# Mutational analysis of an antibody Fv designed against HisH

The target is imidazole glycerol phosphate synthase subunit HisH from Desulfitobacterium hafniense.

Target sequence: MIGIIDYGRGNLRSVEKALWKLGYPAKVLESPAELMAVKGIILPGVGAFADAMAALEEKGWIQPLIHYAHSGMPFLGICLGMQVLFEVGEEHGEHKGLGLLPGRVVRFPAGRKIPHMGWNTLHQEKPCRLLEGIPDEAYFYFVHSYYVASEEQEILAGMSDYGVPFPALVGRDNVWGAQFHPEKSSPWGLKLLENFGKWVNEDATVSSHRS

Starting Fv, numbered sequentially along each chain: VH: EVKLHQSGAELVNPGASVKISCKAPGYIFNYPFVEWVKQRPGHGLEWIGEIDLRDGETNYNEKFKDKATFTADTSSNTAYMQLSSLTSDDSAVYYCAKGAFKYWGQGTTVTVSS VL: DIELTQSPSSMYASLGERVTITCKASQDLADLLNWFQQKPGKSPKTLIYHANNLADGVPSRFSGSGSGQDYSLIISSLEFEDMGIYYCLQFLQIPYTFGGGTKLELK

The predicted pose of the binder on its target:
Amino acid sequence: MIGIIDYGRGNLRSVEKALWKLGYPAKVLESPAELMAVKGIILPGVGAFADAMAALEEKGWIQPLIHYAHSGMPFLGICLGMQVLFEVGEEHGEHKGLGLLPGRVVRFPAGRKIPHMGWNTLHQEKPCRLLEGIPDEAYFYFVHSYYVASEEQEILAGMSDYGVPFPALVGRDNVWGAQFHPEKSSPWGLKLLENFGKWVNEDATVSSHRS
Amino acid sequence: EVKLHQSGAELVNPGASVKISCKAPGYIFNYPFVEWVKQRPGHGLEWIGEIDLRDGETNYNEKFKDKATFTADTSSNTAYMQLSSLTSDDSAVYYCAKGAFKYWGQGTTVTVSS
Amino acid sequence: DIELTQSPSSMYASLGERVTITCKASQDLADLLNWFQQKPGKSPKTLIYHANNLADGVPSRFSGSGSGQDYSLIISSLEFEDMGIYYCLQFLQIPYTFGGGTKLELK
């Protein structure tokens, strides 16, 4: 069972339905207590960084999500959900994120159309589970005005370019983020979601055998 | 083995309508989509569309958009397909499926008389 | 719409023979392709899901291979009960589409 976090932001049904179609049971979680019943989570989101963090705090998600990340269970942030994994967001002033990954979320520089909206390629920086079976330079769908700036090279798994290079897929241990929308990025976004589902199932099996 | 249960064969006049039911067994079968498929003799298989039993959301193949209408009864885990304005081209076996096509109904034969 | 082209459309084969049926897609499916067997008067039966995963209760002589746009169903040693029509299906995107079928008959 994969949990999809509902903190009052975004349309969560597309992600949930995509996972079911791929053969991975999924449930939209309306409260933190439901985290005990799932073996991996997806944190989605749209809109402003500050509003997302405020909604997560109002609904009591902040500490439960941080504890879940530290549990070692698979954790994937999508779009705004990737951005809130970081330390600070600069949309409408400085706002604290979840602080799970090192870096800041900053606005694209002037000179190109903002938001970055449309299909763009992902250059693979290193192998990882989420990219298994996905070709280098595969196309994914993006829509965002802010991007992650991080000096931690070890978290960068995939990079894209929109006037500046920016991280499109990041992760460390069990905590991962995709700036694109995998649920809207057929075929390779669906392959990434399948890889996440396989990871959740394999991790649950390995965890049951740990001494 | 999981089997979906479909309503029985129909013999109908041109211009009429028919409603086919598809029921999952009594034990929990959590996959929410029911798929509908048409098979004419010698013409293979055609996807008609789907319905999500949880919320009633539908997706139709454009070819069948004006022919088929899906409904569901979530309390009984039953999906329905109504075929309207029947012609001889609608004479076929109709299947339902769940679990990303892992589980199929037995088929419902619809015959449109002359 | 994603087109699936099966080859051959029909074939004769002998018992014990290795049989290969192909399905070519008009675009990359990222392995979201299933194989079905249908016997006369029966509903389709799933053989392979996600390109190469054997469905429960299906004999191990069946296997699936391929990736991208090119997929194959393989019967390592044909048995009498394997006669019927074989279909591929893509379920990457709606409308979901089937291949035209491959009729397998005993030589």

Every structure and binding outcome described here is a computational prediction rather than a measurement.

## 1. VL D28E

Against the starting design, the first template, VL D28E likely wins on binding. Both the original aspartate and the new glutamate in CDR-L1 rest against target Trp188. Glutamate keeps the charge and adds a methylene group, which may fit the indole ring better, although no new contact appears. This mutant becomes the template.

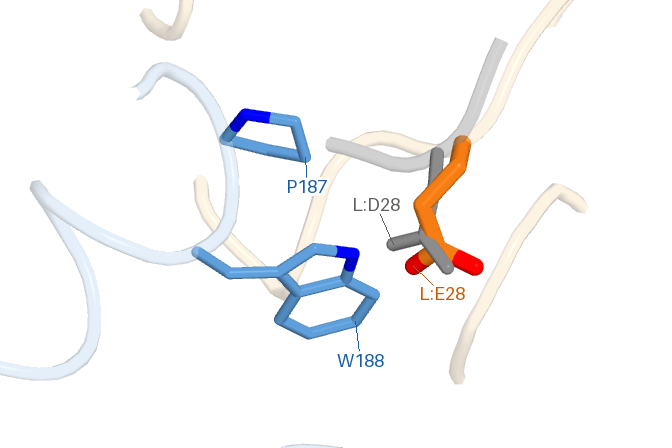
VL D28E beside target Pro187 and Trp188, with the old side chain in gray, the new one in orange and target residues in blue. Here and below, any dashes link polar atoms that lie close in one sampled model; the discussion ignores those that don't recur across predictions.

## 2. VL H50V and VL L92H

For VL H50V with VL L92H, the model indicates severely impaired binding. In CDR-L2, valine retains the contact of His50 with target Leu22 but cannot replace its hydrogen bond to Glu194. In CDR-L3, His92 trades leucine's nonpolar contact with target Pro187 for a hydrogen bond to Ser186 and a backbone hydrogen bond to Lys21.

The Fv shifts, and VH Asp52 loses its salt bridge to target Lys17. The new polar contacts apparently do not compensate, but the loss cannot be assigned to either mutation alone. The template is retained.

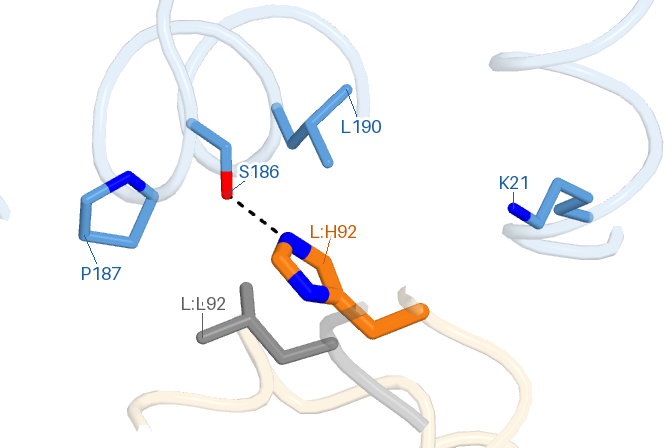
VL L92H with target Lys21, Ser186, Pro187 and Leu190.

## 3. VH D55N

With VH D55N, modelled binding drops sharply. Asp55 in CDR-H2 forms a salt bridge with target Lys17, whereas the mutant cannot be placed reliably on the target. Since asparagine is nearly the same size but neutral, the missing charge is a plausible cause. Asp55 stays.

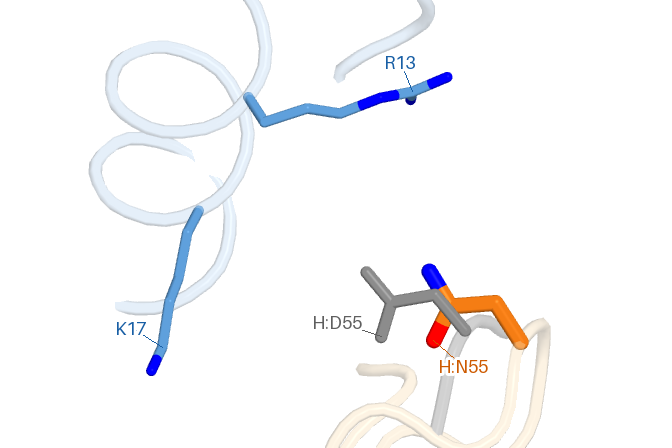
VH D55N near target Arg13 and Lys17.

## 4. VH F33W and VH D55G

The predicted binding outcome for VH F33W with VH D55G, relative to the template, is a loss. Phe33 in CDR-H1 lies against target Lys17 and Lys21, but the bulkier tryptophan meets only Lys17. Gly55 gives up the Lys17 salt bridge and makes no consistent contact.

The Fv moves, and VH Asp52 and Glu57 also lose target Lys17, while VH Glu50 switches to it from Lys21. Disruption of this acidic cluster may underlie the decline, though the contacts do not explain why it is milder than with D55N. Neither mutation is kept.

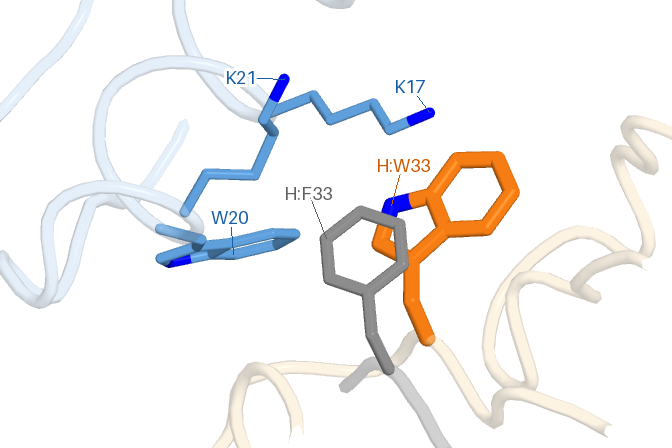
VH F33W with target Lys17, Trp20 and Lys21.

## 5. VH F33E

Examined in silico, VH F33E looks like a major downgrade. Glutamate forms a salt bridge with target Lys17 in place of the ring's contacts with Lys17 and Lys21. In the shifted complex, however, VH Asp55 loses Lys17, VH Glu50 loses Lys21 and VH Pro32 leaves Trp20.

Lysine offers a hydrocarbon stem as well as a charged tip. With acids already serving the tip of target Lys17, a ring of phenylalanine's size may be the more useful partner. Phe33 remains.

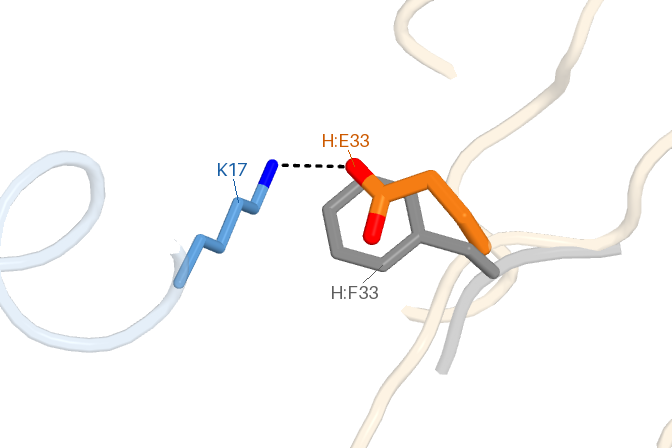
VH F33E and target Lys17, with the old binder laid onto the new pose.

## 6. VL E28K

Under VL E28K, interaction with the target is predicted to be strongly disfavoured. Glu28 leans on target Trp188, but the lysine mutant adopts no dependable binding position. Lysine is also long, so length alone seems insufficient here; its positive charge may be unwelcome on a helix that carries target Lys191. The template keeps Glu28.

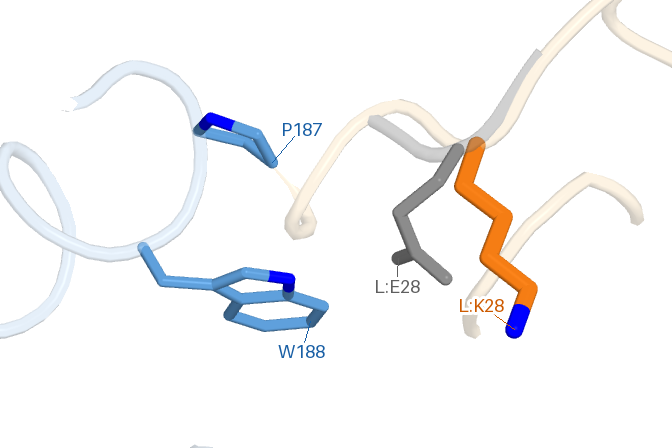
VL E28K near target Pro187 and Trp188, with the mutant laid onto the earlier design's pose.

## 7. VH R54E and VL A30V

Against the template, VH R54E with VL A30V likely wins on binding. Arg54 in CDR-H2 pairs with target Glu16 but sits close to the like-charged Arg13. Glutamate exchanges that arrangement for a salt bridge with Arg13, which VH Asp52 now also engages. In CDR-L1, Ala30 touches target Trp188, whereas the branched valine spans Pro187, Leu190, Lys191 and Glu194.

There are costs: the salt bridges from VH Glu50 to target Lys21 and from VL Asp31 to Lys191 disappear, and Asp31 approaches the like-charged Glu194. Better charge matching and fuller packing could each outweigh these, and this mutant does not separate the two. It becomes the template.

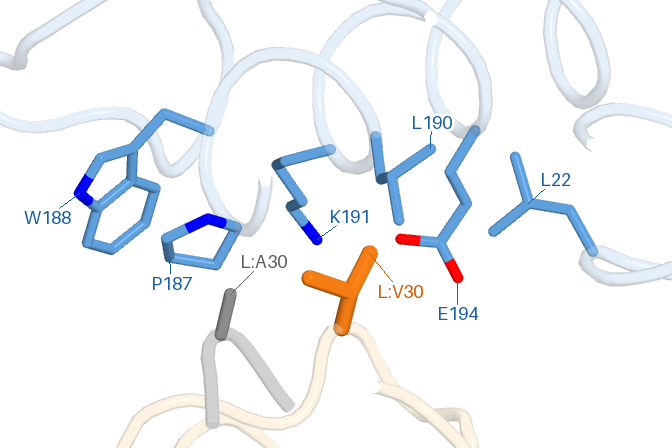
VL A30V with target Leu22, Pro187, Trp188, Leu190, Lys191 and Glu194.

## 8. VH Y31N

The model reports greatly impaired binding for VH Y31N. In the current template, Tyr31 of CDR-H1 lies along target Lys21. Asparagine touches Trp20 instead, and VL Glu28 loses contact with target Pro187. A small amide probably cannot cover the lysine stem as an aromatic ring does. Tyr31 is retained.

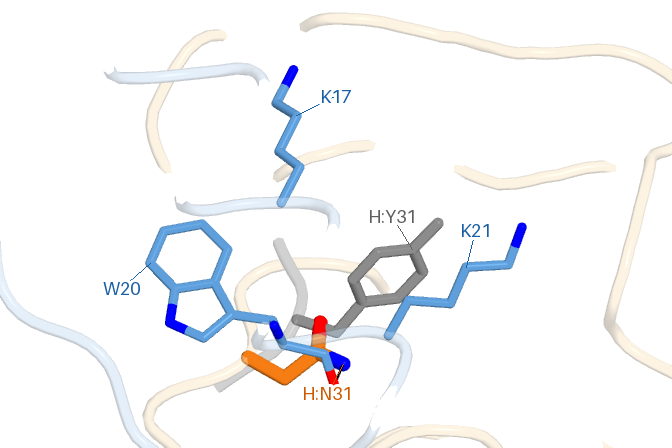
VH Y31N with target Lys17, Trp20 and Lys21.

## 9. VH P32F

When VH P32F is introduced, binding falls steeply according to the model. Pro32 only grazes target Arg13, yet the phenylalanine mutant yields no credible complex. So slight a contact hardly explains the result; proline may hold CDR-H1 in shape, or the larger ring may not fit. The mutation is discarded.

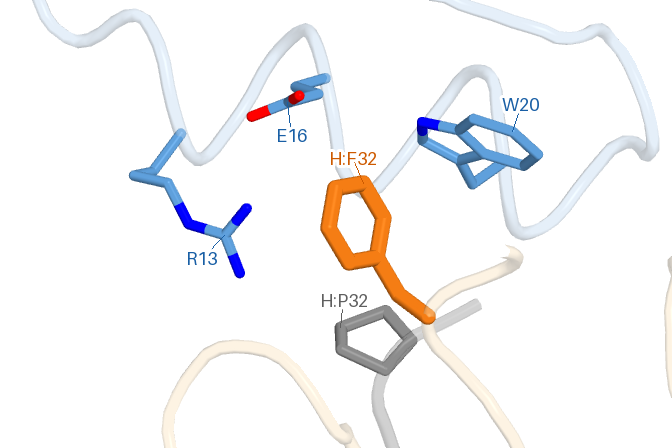
VH P32F near target Arg13, Glu16 and Trp20.

## 10. VL Y96Q

Compared with the template, the computed outcome for VL Y96Q is a large loss of binding. Tyr96 in CDR-L3 is at the edge of contact with target Lys21, to which it hydrogen bonds in the starting design, and glutamine has no persistent target partner. The contact change is small for such an effect. This position typically lies near the junction of VH and VL, so the ring may also support the binding site. Tyr96 stays.

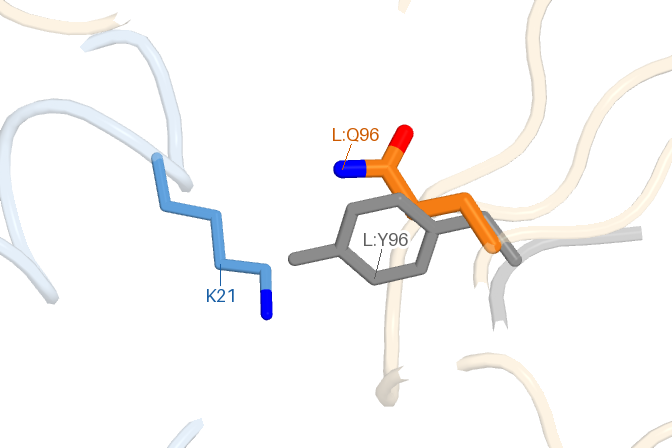
VL Y96Q and target Lys21.

## 11. VH Y31E and VH D55E

In silico, VH Y31E with VH D55E looks like a substantial downgrade. Glu31, like asparagine before it, touches target Trp20 rather than Lys21. Asp55 forms salt bridges with both Arg13 and Lys17 of the target in this template, but Glu55 merely lies against Arg13.

The charge at VH position 55 is conserved, so the longer side chain may misplace the carboxylate. Losing Tyr31 could nevertheless account for the decline by itself. The template is unchanged.

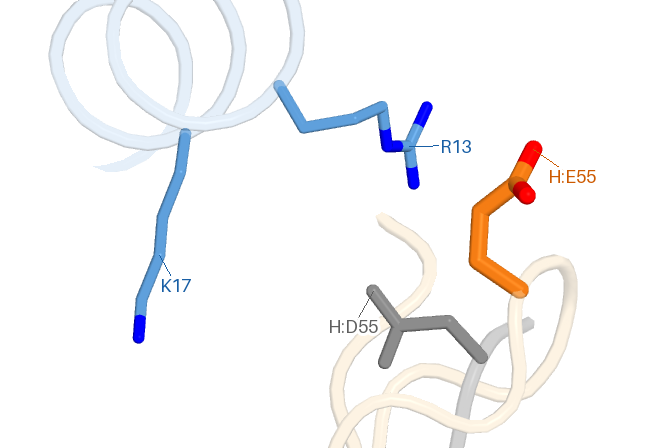
VH D55E with target Arg13 and Lys17.

## 12. VH N30G

With VH N30G, the interaction is expected to be heavily disfavoured. Asn30 in CDR-H1 only brushes target Trp20, while glycine forms a backbone hydrogen bond to it. The Fv is repositioned, however: VH Tyr31 leaves target Lys21 for Gly23 and Tyr24, VL Glu28 loses Pro187, and VL Val30 loses Glu194. Glycine's flexibility may let the loop settle in a way that compromises both chains' contacts. The mutation is not adopted.

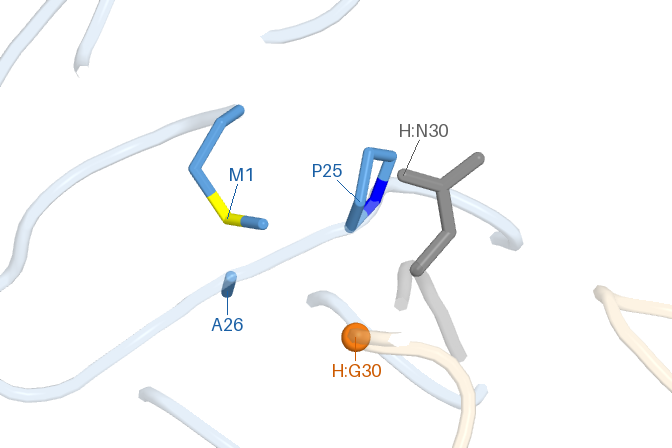
VH N30G with target Met1, Pro25 and Ala26, the old binder being laid onto the new pose.

## 13. VH N30D

Relative to the template, VH N30D likely comes out ahead on binding. Aspartate, like asparagine, makes only glancing contact with target Trp20, so the contacts do not explain the gain. Unlike glycine, it preserves the side chain's shape, and its charge may complement the nearby basic helix from a distance. This mutant becomes the template.

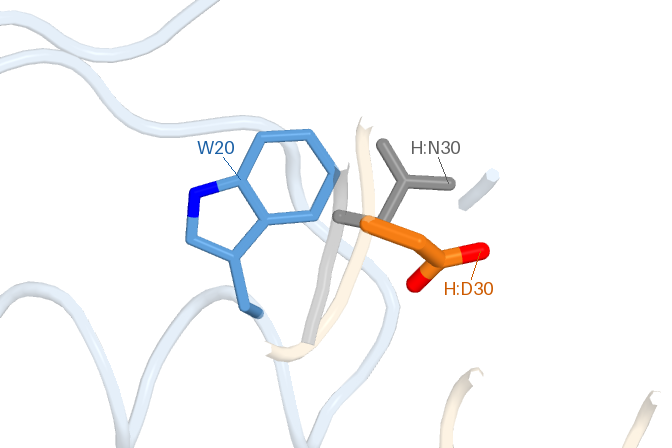
VH N30D beside target Trp20.

## 14. VH F29Y and VH E57I

For VH F29Y with VH E57I, the model indicates essentially unaltered binding. Tyrosine preserves the aromatic contact of Phe29 in CDR-H1 with target Trp20. In CDR-H2, isoleucine gives up the salt bridge of Glu57 and scarcely reaches target Lys17. That bridge may be dispensable while neighbouring acids remain, or the two mutations may offset each other. The template is retained.

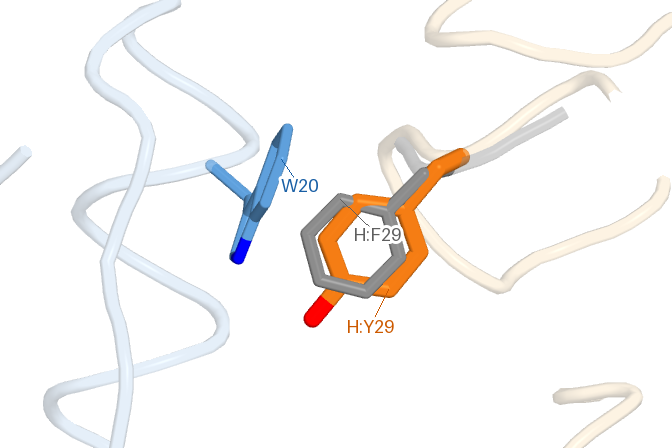
VH F29Y beside target Trp20.

## 15. VL V30A

On reverting VL V30A, predicted binding drops markedly. Valine contacts target Pro187, Lys191 and Glu194, whereas alanine reaches only Lys191. Because VH Glu54 is still present, this mutant isolates the value of valine, whose extra methyl groups presumably fill space against the helix. It does not establish a separate benefit of Glu54. Val30 is kept.

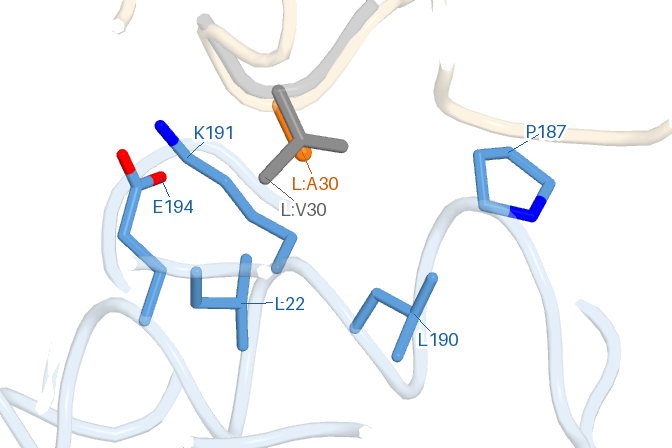
VL V30A with target Leu22, Pro187, Leu190, Lys191 and Glu194.

## What the target favours

The best design is mutant 13, which carries VH N30D, VH R54E, VL D28E and VL A30V. Its interface is modelled with confidence, and it is predicted to bind far better than the starting Fv.

Final sequence: VH: EVKLHQSGAELVNPGASVKISCKAPGYIFDYPFVEWVKQRPGHGLEWIGEIDLEDGETNYNEKFKDKATFTADTSSNTAYMQLSSLTSDDSAVYYCAKGAFKYWGQGTTVTVSS VL: DIELTQSPSSMYASLGERVTITCKASQELVDLLNWFQQKPGKSPKTLIYHANNLADGVPSRFSGSGSGQDYSLIISSLEFEDMGIYYCLQFLQIPYTFGGGTKLELK

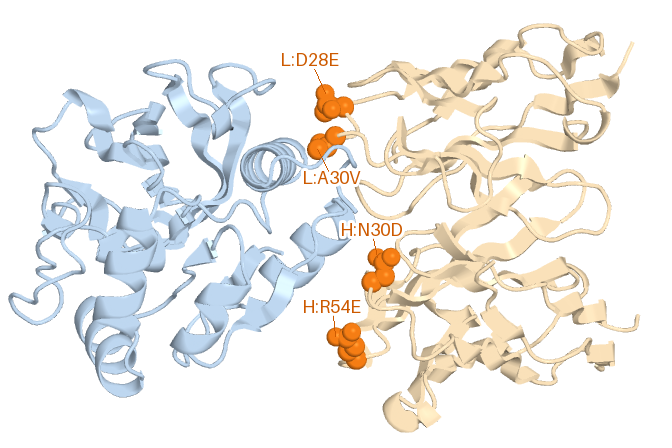
The final complex, with the target in pale blue, the binder in pale orange and side chains that differ from the start as orange spheres.

The predictions favour acidic side chains opposite target Arg13 and Lys17. VH Asp52 and Asp55 bridge to both, Glu54 to Arg13 and Glu57 to Lys17. Aspartate appears preferred at position 55, while position 57 may be more permissive.

Around target Lys17, Trp20 and Lys21, they favour the aromatic rings of VH Phe29, Tyr31 and Phe33, with Asp30 and Pro32 possibly supporting the loop. Target Lys21 also receives hydrogen bonds from VL His50, Tyr96 and the backbone of Phe91 and Leu92, while VL Leu32 and His50 cover target Leu22.

From target Pro187 to Glu194, the predictions favour close packing: a long acidic side chain at VL 28 against Pro187 and Trp188, valine at VL 30 along the helix, and VL Leu92 against Pro187.

They argue against lysine at VL 28, alanine at VL 30, glycine at VH 30, asparagine at VH 55 and a bulky replacement for VH Pro32. They also disfavour exchanging VH Tyr31, VH Phe33 or VL Tyr96 for nonaromatic polar residues, even where a new salt bridge results.